The target is an SRPBCC family protein from Cyanobacteriota, with this sequence: MMLPTLKLNQRLISSSLVCSSLAIVTPALAATANYPEARTASQRPVFRSESATIAVQPFHIAQAGVSVTGSEGNFTGQVLVRTSVQTAWSVLTDYNRFSSFIPSIAESRVLQSDGNRKVFEQVNVIRVFPFTRRSRVVLSSVESYPQQIAFSLVEGDIESLQGVWRIQPRGDNQVLITHQVAIDPGSSPMRGLFFNIYKSTLASTLAALKQEMERRSS

Its site consists of two exposed strands, their adjoining loops and a helix. The starting binder has 69 residues, forming a strand and two helices: MEEQETFKLTKEDLEWLMDKLSRLFRAYANGEEPESEDIEYDEMTPEVIAKARALYKSVEKAYNELINQ

Structure prediction before any mutation:
């Protein structure tokens, strides 16, 4: 009998792990506040809850020392990786191969490359049992070798996306990888669900990146 | 081993989930494929449907608690 439940076992290839969206990479800027406005919260106190908490079964594995914080489309993820800056850089800029080591990315391909600027297309798979949704984005990146990749949305199925990857040496053949992102999926009856899935998928993506960096470093 | 996360969902999220799960149950009962405009569904085995019904009950309970406060 086939269960569509995530298996937390390890072969990234075999575990039907599929994840989302993201995101990976690149470009530009520090647009810090990309929230839709929060007008209602400031005008009068509301004492009743506007949301409820539900347990779900994610379709991806976590996590090995990954930290993701944030809410409402502004997330920071970090992971410490036993690798060199050069290896981390090579993995984070390996756009054409993201689909081979990042489970949530079904397709990824460079469309333009001009010095330190890249434009690349990604097809992401977003899973919440028992559903799957595919999403296409085109991102641009500005590479500041070897420590930073800034990225932003050129076009796609969401309203906006921008952020940065940073690689910080930590001694002893270790680097800290930091991902900061602001994402707006637009108006949607599933906006909160989107943010929950995005945060969970970012954690899985960081774990997958760590695994690939460590694989290349041995 | 099964792993769970918790999601904080709005009224609209819960309504969306109940609608999409109801469509899955209807398709399964009728021996049909569910509608697949912007989402795809997992294979409709008895085990998938049983787990989806458990999820629906959890979502419905949370929804009812939310709208009755």
């Amino acid at each position: 009998m086939m269960l569509p439940t995530l298996k937390l076992n390890q072969r990234l290839i075999s575990s039907s792990l599929v994840c989302s969206s993201l995101a990976i990479v690149t470009p530009a800027l520090a647009a810090t506040a990309n929230y839709p406005e929060a007008r209602t919260a400031s005008q009068r106190p509301v004492f009743r809850s506007e949301s409820a908490t539900i347990a779900v079964q994610p379709f991806h594995i976590a996590q090995a020392g990954v930290s993701v914080t944030g809410s409402e489309g502004n997330f920071t993820g970090q992971v410490l990786v036993r690798t060199s800056v050069q290896t981390a850089w090579s993995v984070l800029t390996d756009y054409n191969r993201f689909s081979s080591f990042i489970p949530s990315i079904a397709e990824s391909r460079v469309l333009q490359s001009d010095g330190n600027r890249k434009v690349f297309e990604q097809v992401n798979v977003i899973r919440v049992f028992p559903f799957t949704r595919r999403s296409r984005v085109v991102l641009s990146s500005v590479e500041s070798y070897p420590q930073q990749i800034a990225f932003s949305l050129v076009e796609g199925d969401i309203e906006s996306l921008q952020g940065v990857w940073r690689i910080q040496p930590r001694g002893d053949n270790q680097v800290l990888i930091t991902h900061q992102v602001a994402i707006d999926p637009g108006s949607s009856p599933m906006r909160g669900l989107f943010f929950n899935i995005y945060k969970s998928t970012l954690a899985s993506t960081l774990a997958a990146l760590k695994q690939e960096m460590e694989r290349r470093s041995s | 081993m099964e792993e769970q996360e918790t999601f904080k969902l709005t009224k609209e999220d819960l309504e969306w989930l109940m609608d999409k799960l109801s469509r899955l149950f209807r398709a399964y009962a009728n021996g049909e494929e569910p509608e697949s405009e912007d989402i795809e569904y997992d294979e409709m085995t008895p085990e998938v449907i049983a787990k989806a019904r458990a999820l629906y009950k959890s979502v419905e309970k949370a929804y009812n608690e939310l709208i009755n406060q």

The binder's strand pairs with target A52, I54 and V56, while its first helix lies against target P130, F131 and L193. All structures and outcomes here are computed predictions, not laboratory measurements. Each variant is compared with the parent sequence, the best design so far.

Binder L55, in the second helix, only grazes target I54, F129 and P130. Does L55->N leave predicted binding better or worse? Far worse. The variant cannot be placed reliably on the target, perhaps because polar asparagine disrupts hydrophobic packing within the binder.

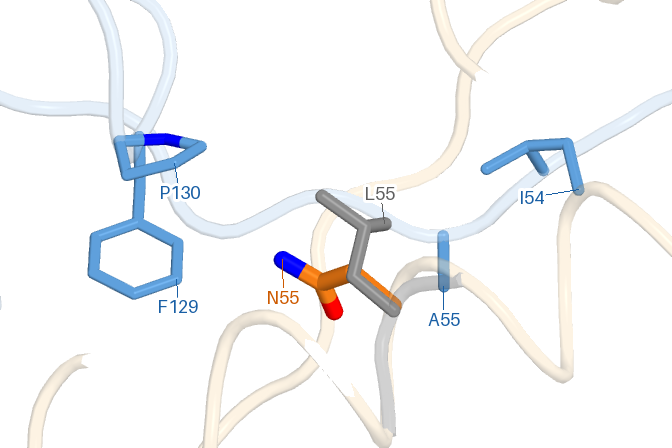
L55->N on the parent's pose, with the old side chain gray, the new one orange, and target I54, A55, F129 and P130 blue. These views use one predicted model apiece and draw its polar contacts as dashes; some don't hold up in repeat predictions, and the text doesn't count them.

Binder D38, in a loop, brushes target R133. Does D38->E sacrifice binding strength? No, predicted strength is preserved. Glutamate keeps the charge and the faint contact, and binder I39 now meets target R133, but the parent sequence stands.

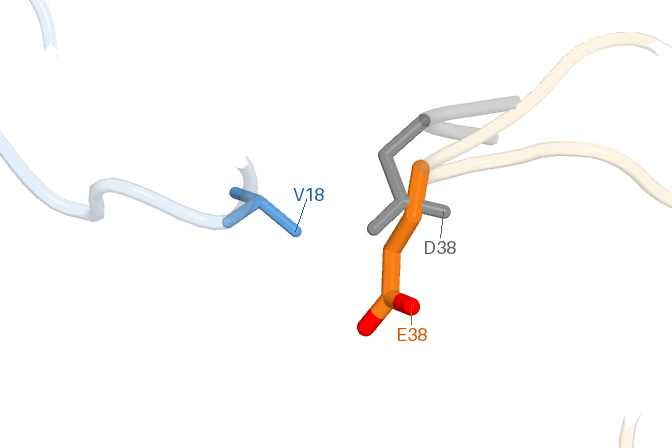
D38->E, shown with target V18.

Binder L9, in the strand, shares a backbone hydrogen bond with target A52 and nestles against I54 and L193. Does L9->Q improve on the parent sequence? No, predicted binding declines sharply. No dependable pose emerges, suggesting that a polar amide suits this greasy patch poorly.

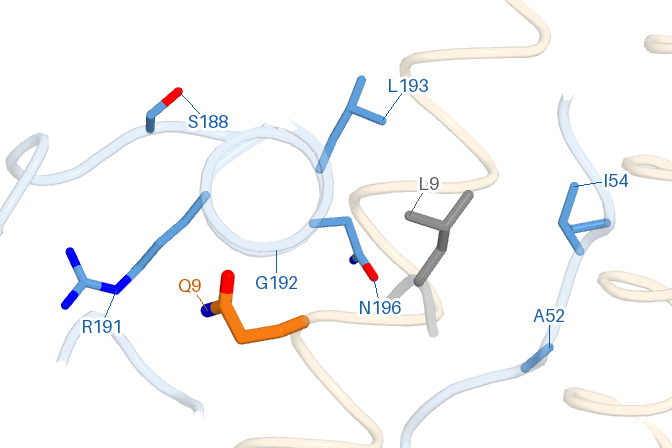
L9->Q on the parent's pose, near target A52, I54 and L193.

Binder E33, in a loop, makes no lasting target contact. Is binding expected to get worse or better with E33->I? Better, and the edit is carried forward. Isoleucine finds no steady partner either, and binder E12 eases off target P189, so the contacts do not explain the gain.

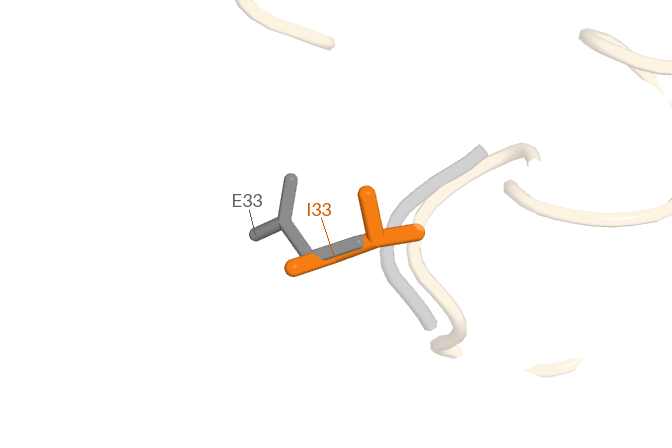
E33->I, with no target residue close enough to draw.

Binder Q69, at the chain's end, rests on target R48 and S49 and hydrogen-bonds to the S49 backbone. Does Q69->M leave modelled binding better or worse? Much worse. Methionine only skims target F47 and R48, the binder shifts, and its D13 loses a hydrogen bond to target G192. The glutamine amide may help pin this end down.

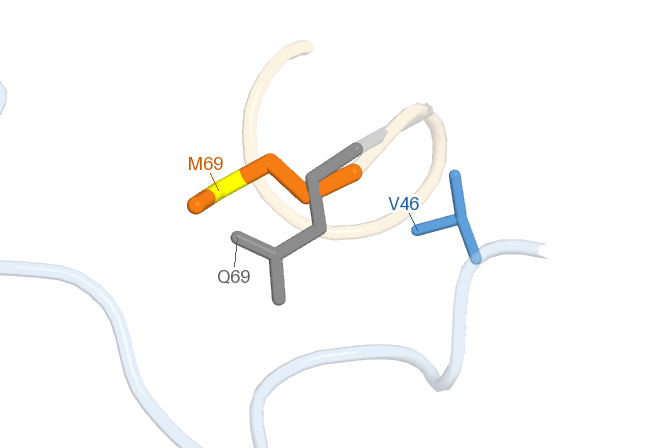
Q69->M near target V46, with the old binder laid onto the new pose.

Binder F7, in the strand, pairs backbones with target I54 and presses against V56, L193, N196 and I197. Does F7->M sacrifice predicted strength? Yes, a great deal. Methionine keeps the pairing but loses target I197, and binder E5 loses its hydrogen bond to target S200. A flexible chain probably fills this space less well than a ring.

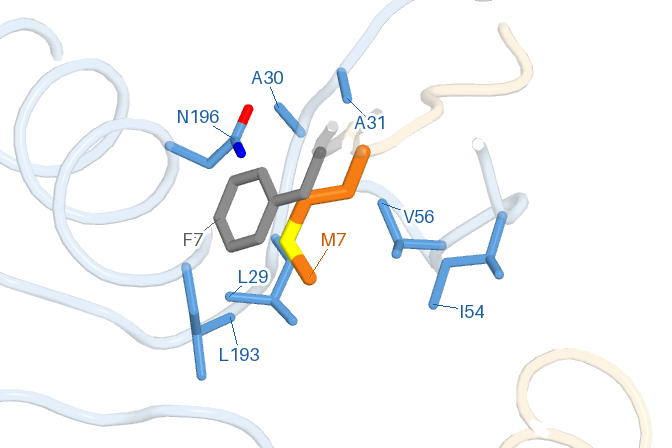
F7->M overlaid in the new pose, near target I54, V56, L193 and N196.

Does F7->L, replacing that same ring between the target's strand and helix, improve on the parent sequence? No, predicted binding declines. Leucine keeps the pairing and target V56 and N196 but loses L193 and I197, so hydrophobicity alone seems insufficient.

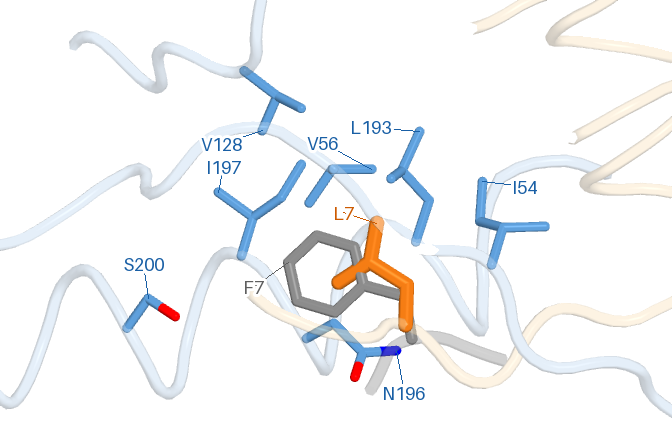
F7->L among target I54, V56, L193, N196 and I197.

Binder L66, in the second helix, lies along target S49, E50 and S51. Does computed binding get worse or better with L66->F? Far worse. The ring sits on target A52 and I54 in a shifted pose, and binder Q69 leaves target R48. The extra bulk may not fit the original spot.

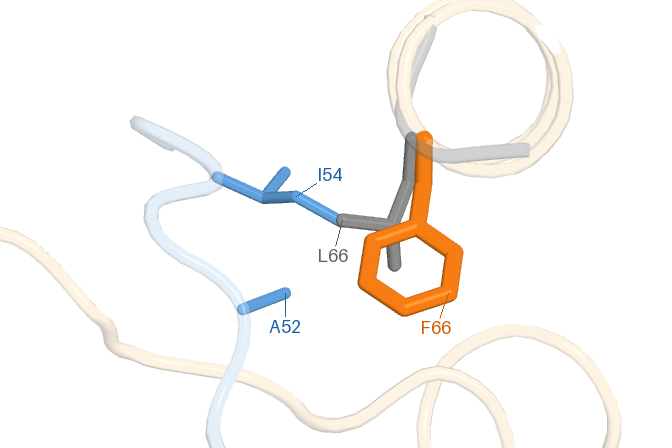
L66->F overlaid in the new pose, beside target A52 and I54.

Binder E12, in the first helix, just reaches target P189. Does E12->R leave binding better or worse? Neither; predicted binding looks about equal, and the edit is not kept. Arginine settles against that proline, but neither the closer contact nor the reversed charge seems to matter much.

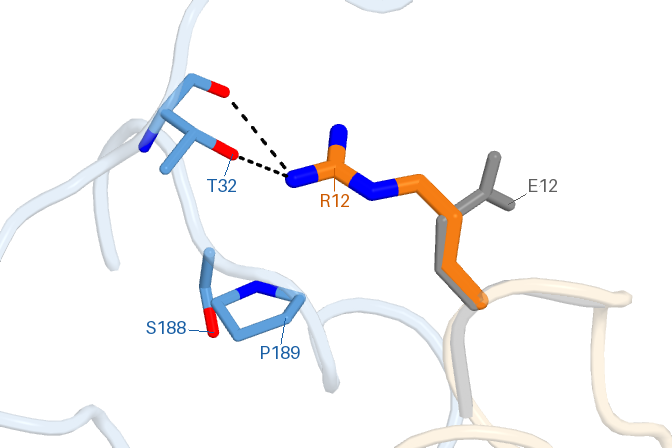
E12->R overlaid in the new pose, near target T32, S188 and P189.

Binder W16, in the first helix, spans target F131, P189, M190 and L193. Does W16->F sacrifice modelled strength? Yes, heavily. Phenylalanine retains only target M190, probably because its smaller ring cannot bridge the patch.

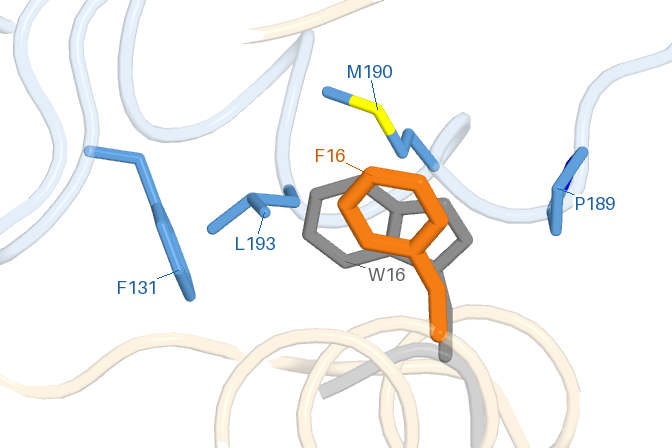
W16->F with target F131, P189, M190 and L193.

Binder L9 still pairs with target A52 and leans on I54 and L193. Does L9->I improve on the parent sequence? No, predicted binding falls steeply. Isoleucine keeps the pairing and touches target A52 and I54, but loses L193 as the pose shifts. New contacts elsewhere do not compensate. Taken with the glutamine variant, this suggests that both shape and hydrophobicity count here.

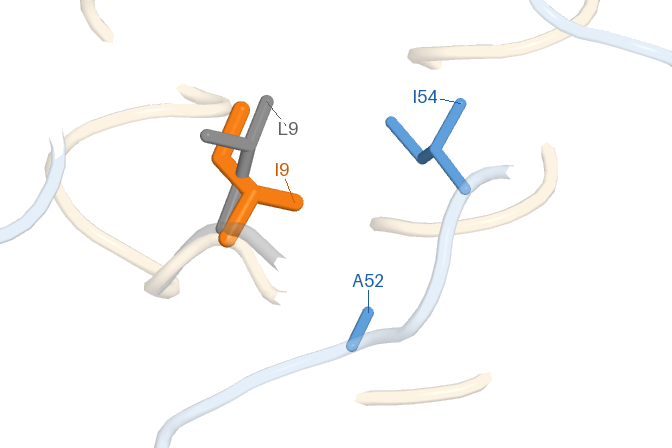
L9->I overlaid in the new pose, beside target A52 and I54.

Binder E40, in a loop, lies against target T132 and shares a backbone hydrogen bond with it. Is binding expected to get worse or better with E40->D? Much worse, and no trustworthy pose is found. The charge is unchanged, so aspartate's shorter reach or different backbone preferences may be responsible.

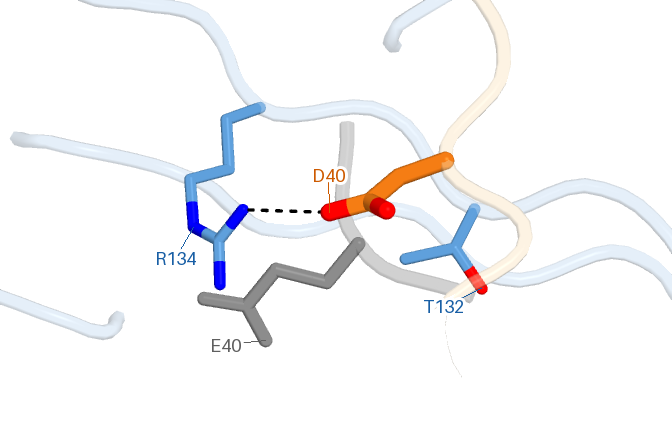
E40->D with target T132 and R134.

Binder L24, in the first helix, rests on target P130. Does L24->M leave predicted binding better or worse? Better, and the edit joins the parent sequence. Methionine touches the same proline. It may mould to the ring more closely, though the contacts alone do not show why it helps.

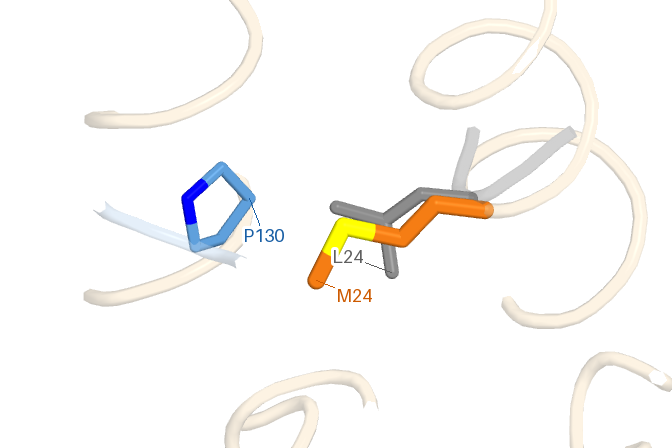
L24->M beside target P130.

In this updated parent sequence, binder F7 still pairs with target I54 and contacts V56, L193, N196 and I197. Does F7->M sacrifice strength here? Yes, predicted strength drops. Methionine keeps all those partners this time, although binder L17 leaves target L193 and binder E40 stops packing against target T132. The variants at this position together suggest that the rigid aromatic shape matters beyond simply reaching its neighbours.

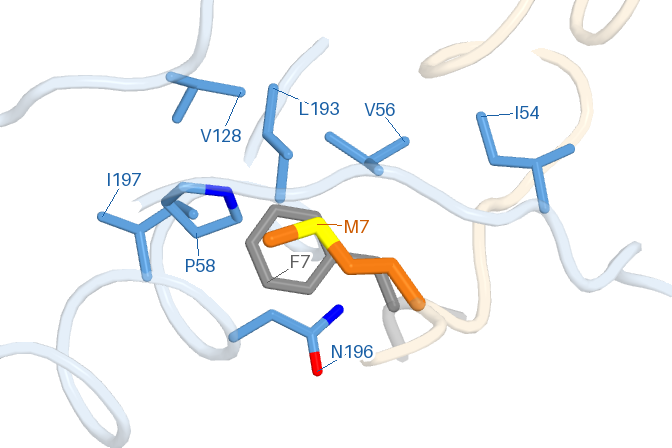
F7->M among target I54, V56, L193, N196 and I197.

Binder Q4, just before the strand, lightly touches target A55, V56 and P58. Does Q4->L improve on the parent sequence? Yes, predicted binding improves, and the edit is kept. Leucine lies against target Q57, which also gains a hydrogen bond from binder K51. These contacts plausibly secure this end of the strand.

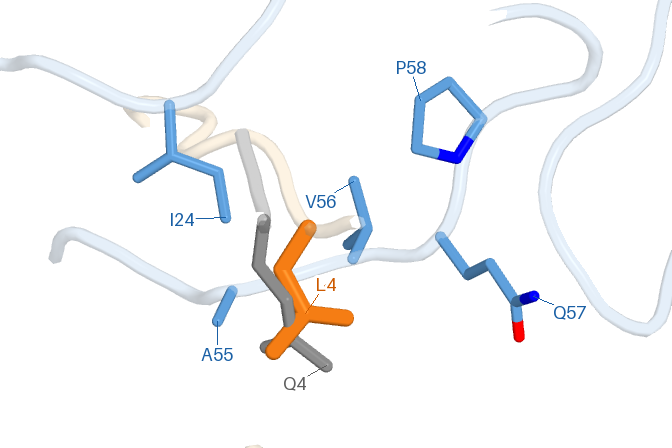
Q4->L overlaid in the new pose, near target A55, V56, Q57 and P58.

Binder L21, in the first helix, covers target P130 and F131. Does computed binding get worse or better with L21->A? Far worse. The variant has no convincing placement, likely because alanine leaves a hollow where leucine supported this hydrophobic patch.

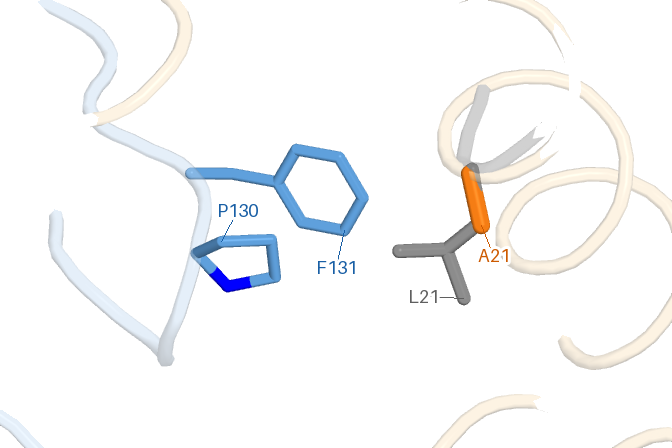
L21->A on the parent's pose, beside target P130 and F131.

Binder P34, in a loop, has no consistent target partner. Does P34->G leave predicted binding better or worse? Worse. Glycine has no such partner either, so contacts offer no explanation, but it may loosen a loop that proline stiffened.

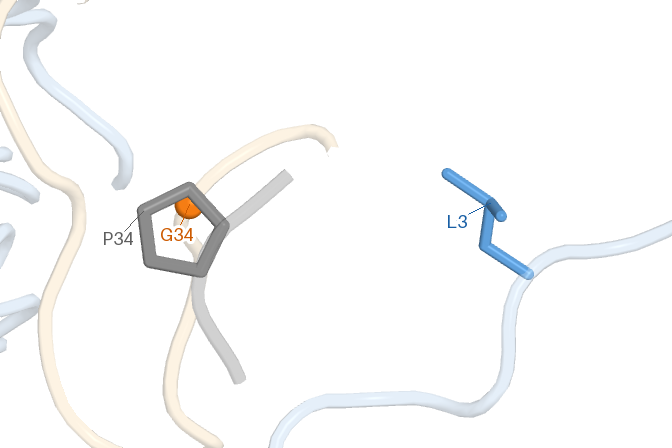
P34->G, shown with target L3.

The best design carries Q4->L/L24->M/E33->I, has a confidently modelled interface, and is predicted to bind far better than the start: MEELETFKLTKEDLEWLMDKLSRMFRAYANGEIPESEDIEYDEMTPEVIAKARALYKSVEKAYNELINQ

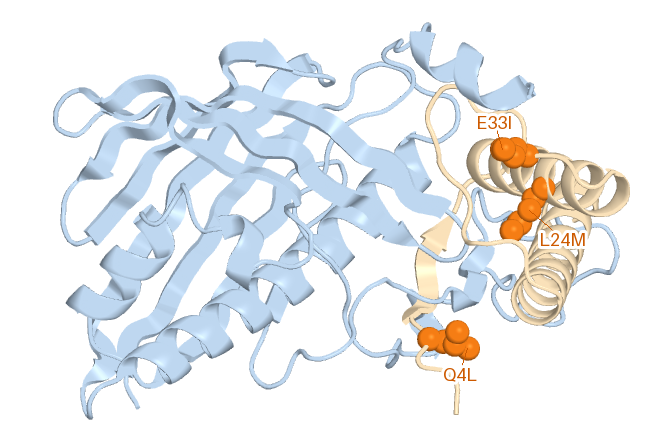
The final complex, with the target pale blue, the binder pale orange and the side chains of Q4->L/L24->M/E33->I as orange spheres.

Against this target, the predictions favor a binder that pairs backbones with both exposed strands and fills the space between them with well-fitted hydrophobic side chains. On the binder's strand, that means aromatic F7 and leucine at position 9, both reaching target L193, with nearby L4 against target Q57. On its first helix, it means broad W16 across target F131 and M190, and L21 and M24 over target P130. Elsewhere on the binder, they favor glutamate at 40, leucine at 66 and hydrogen-bonding glutamine at 69. Binder I33, P34 and L55 are preferred despite little or no target contact, while positions 12 and 38 tolerate the charged replacements tried. The predictions argue against shrinking the anchoring side chains, making the leucines at 9 and 55 polar, adding bulk at 66, or assuming that a chemically similar residue will fit the same space.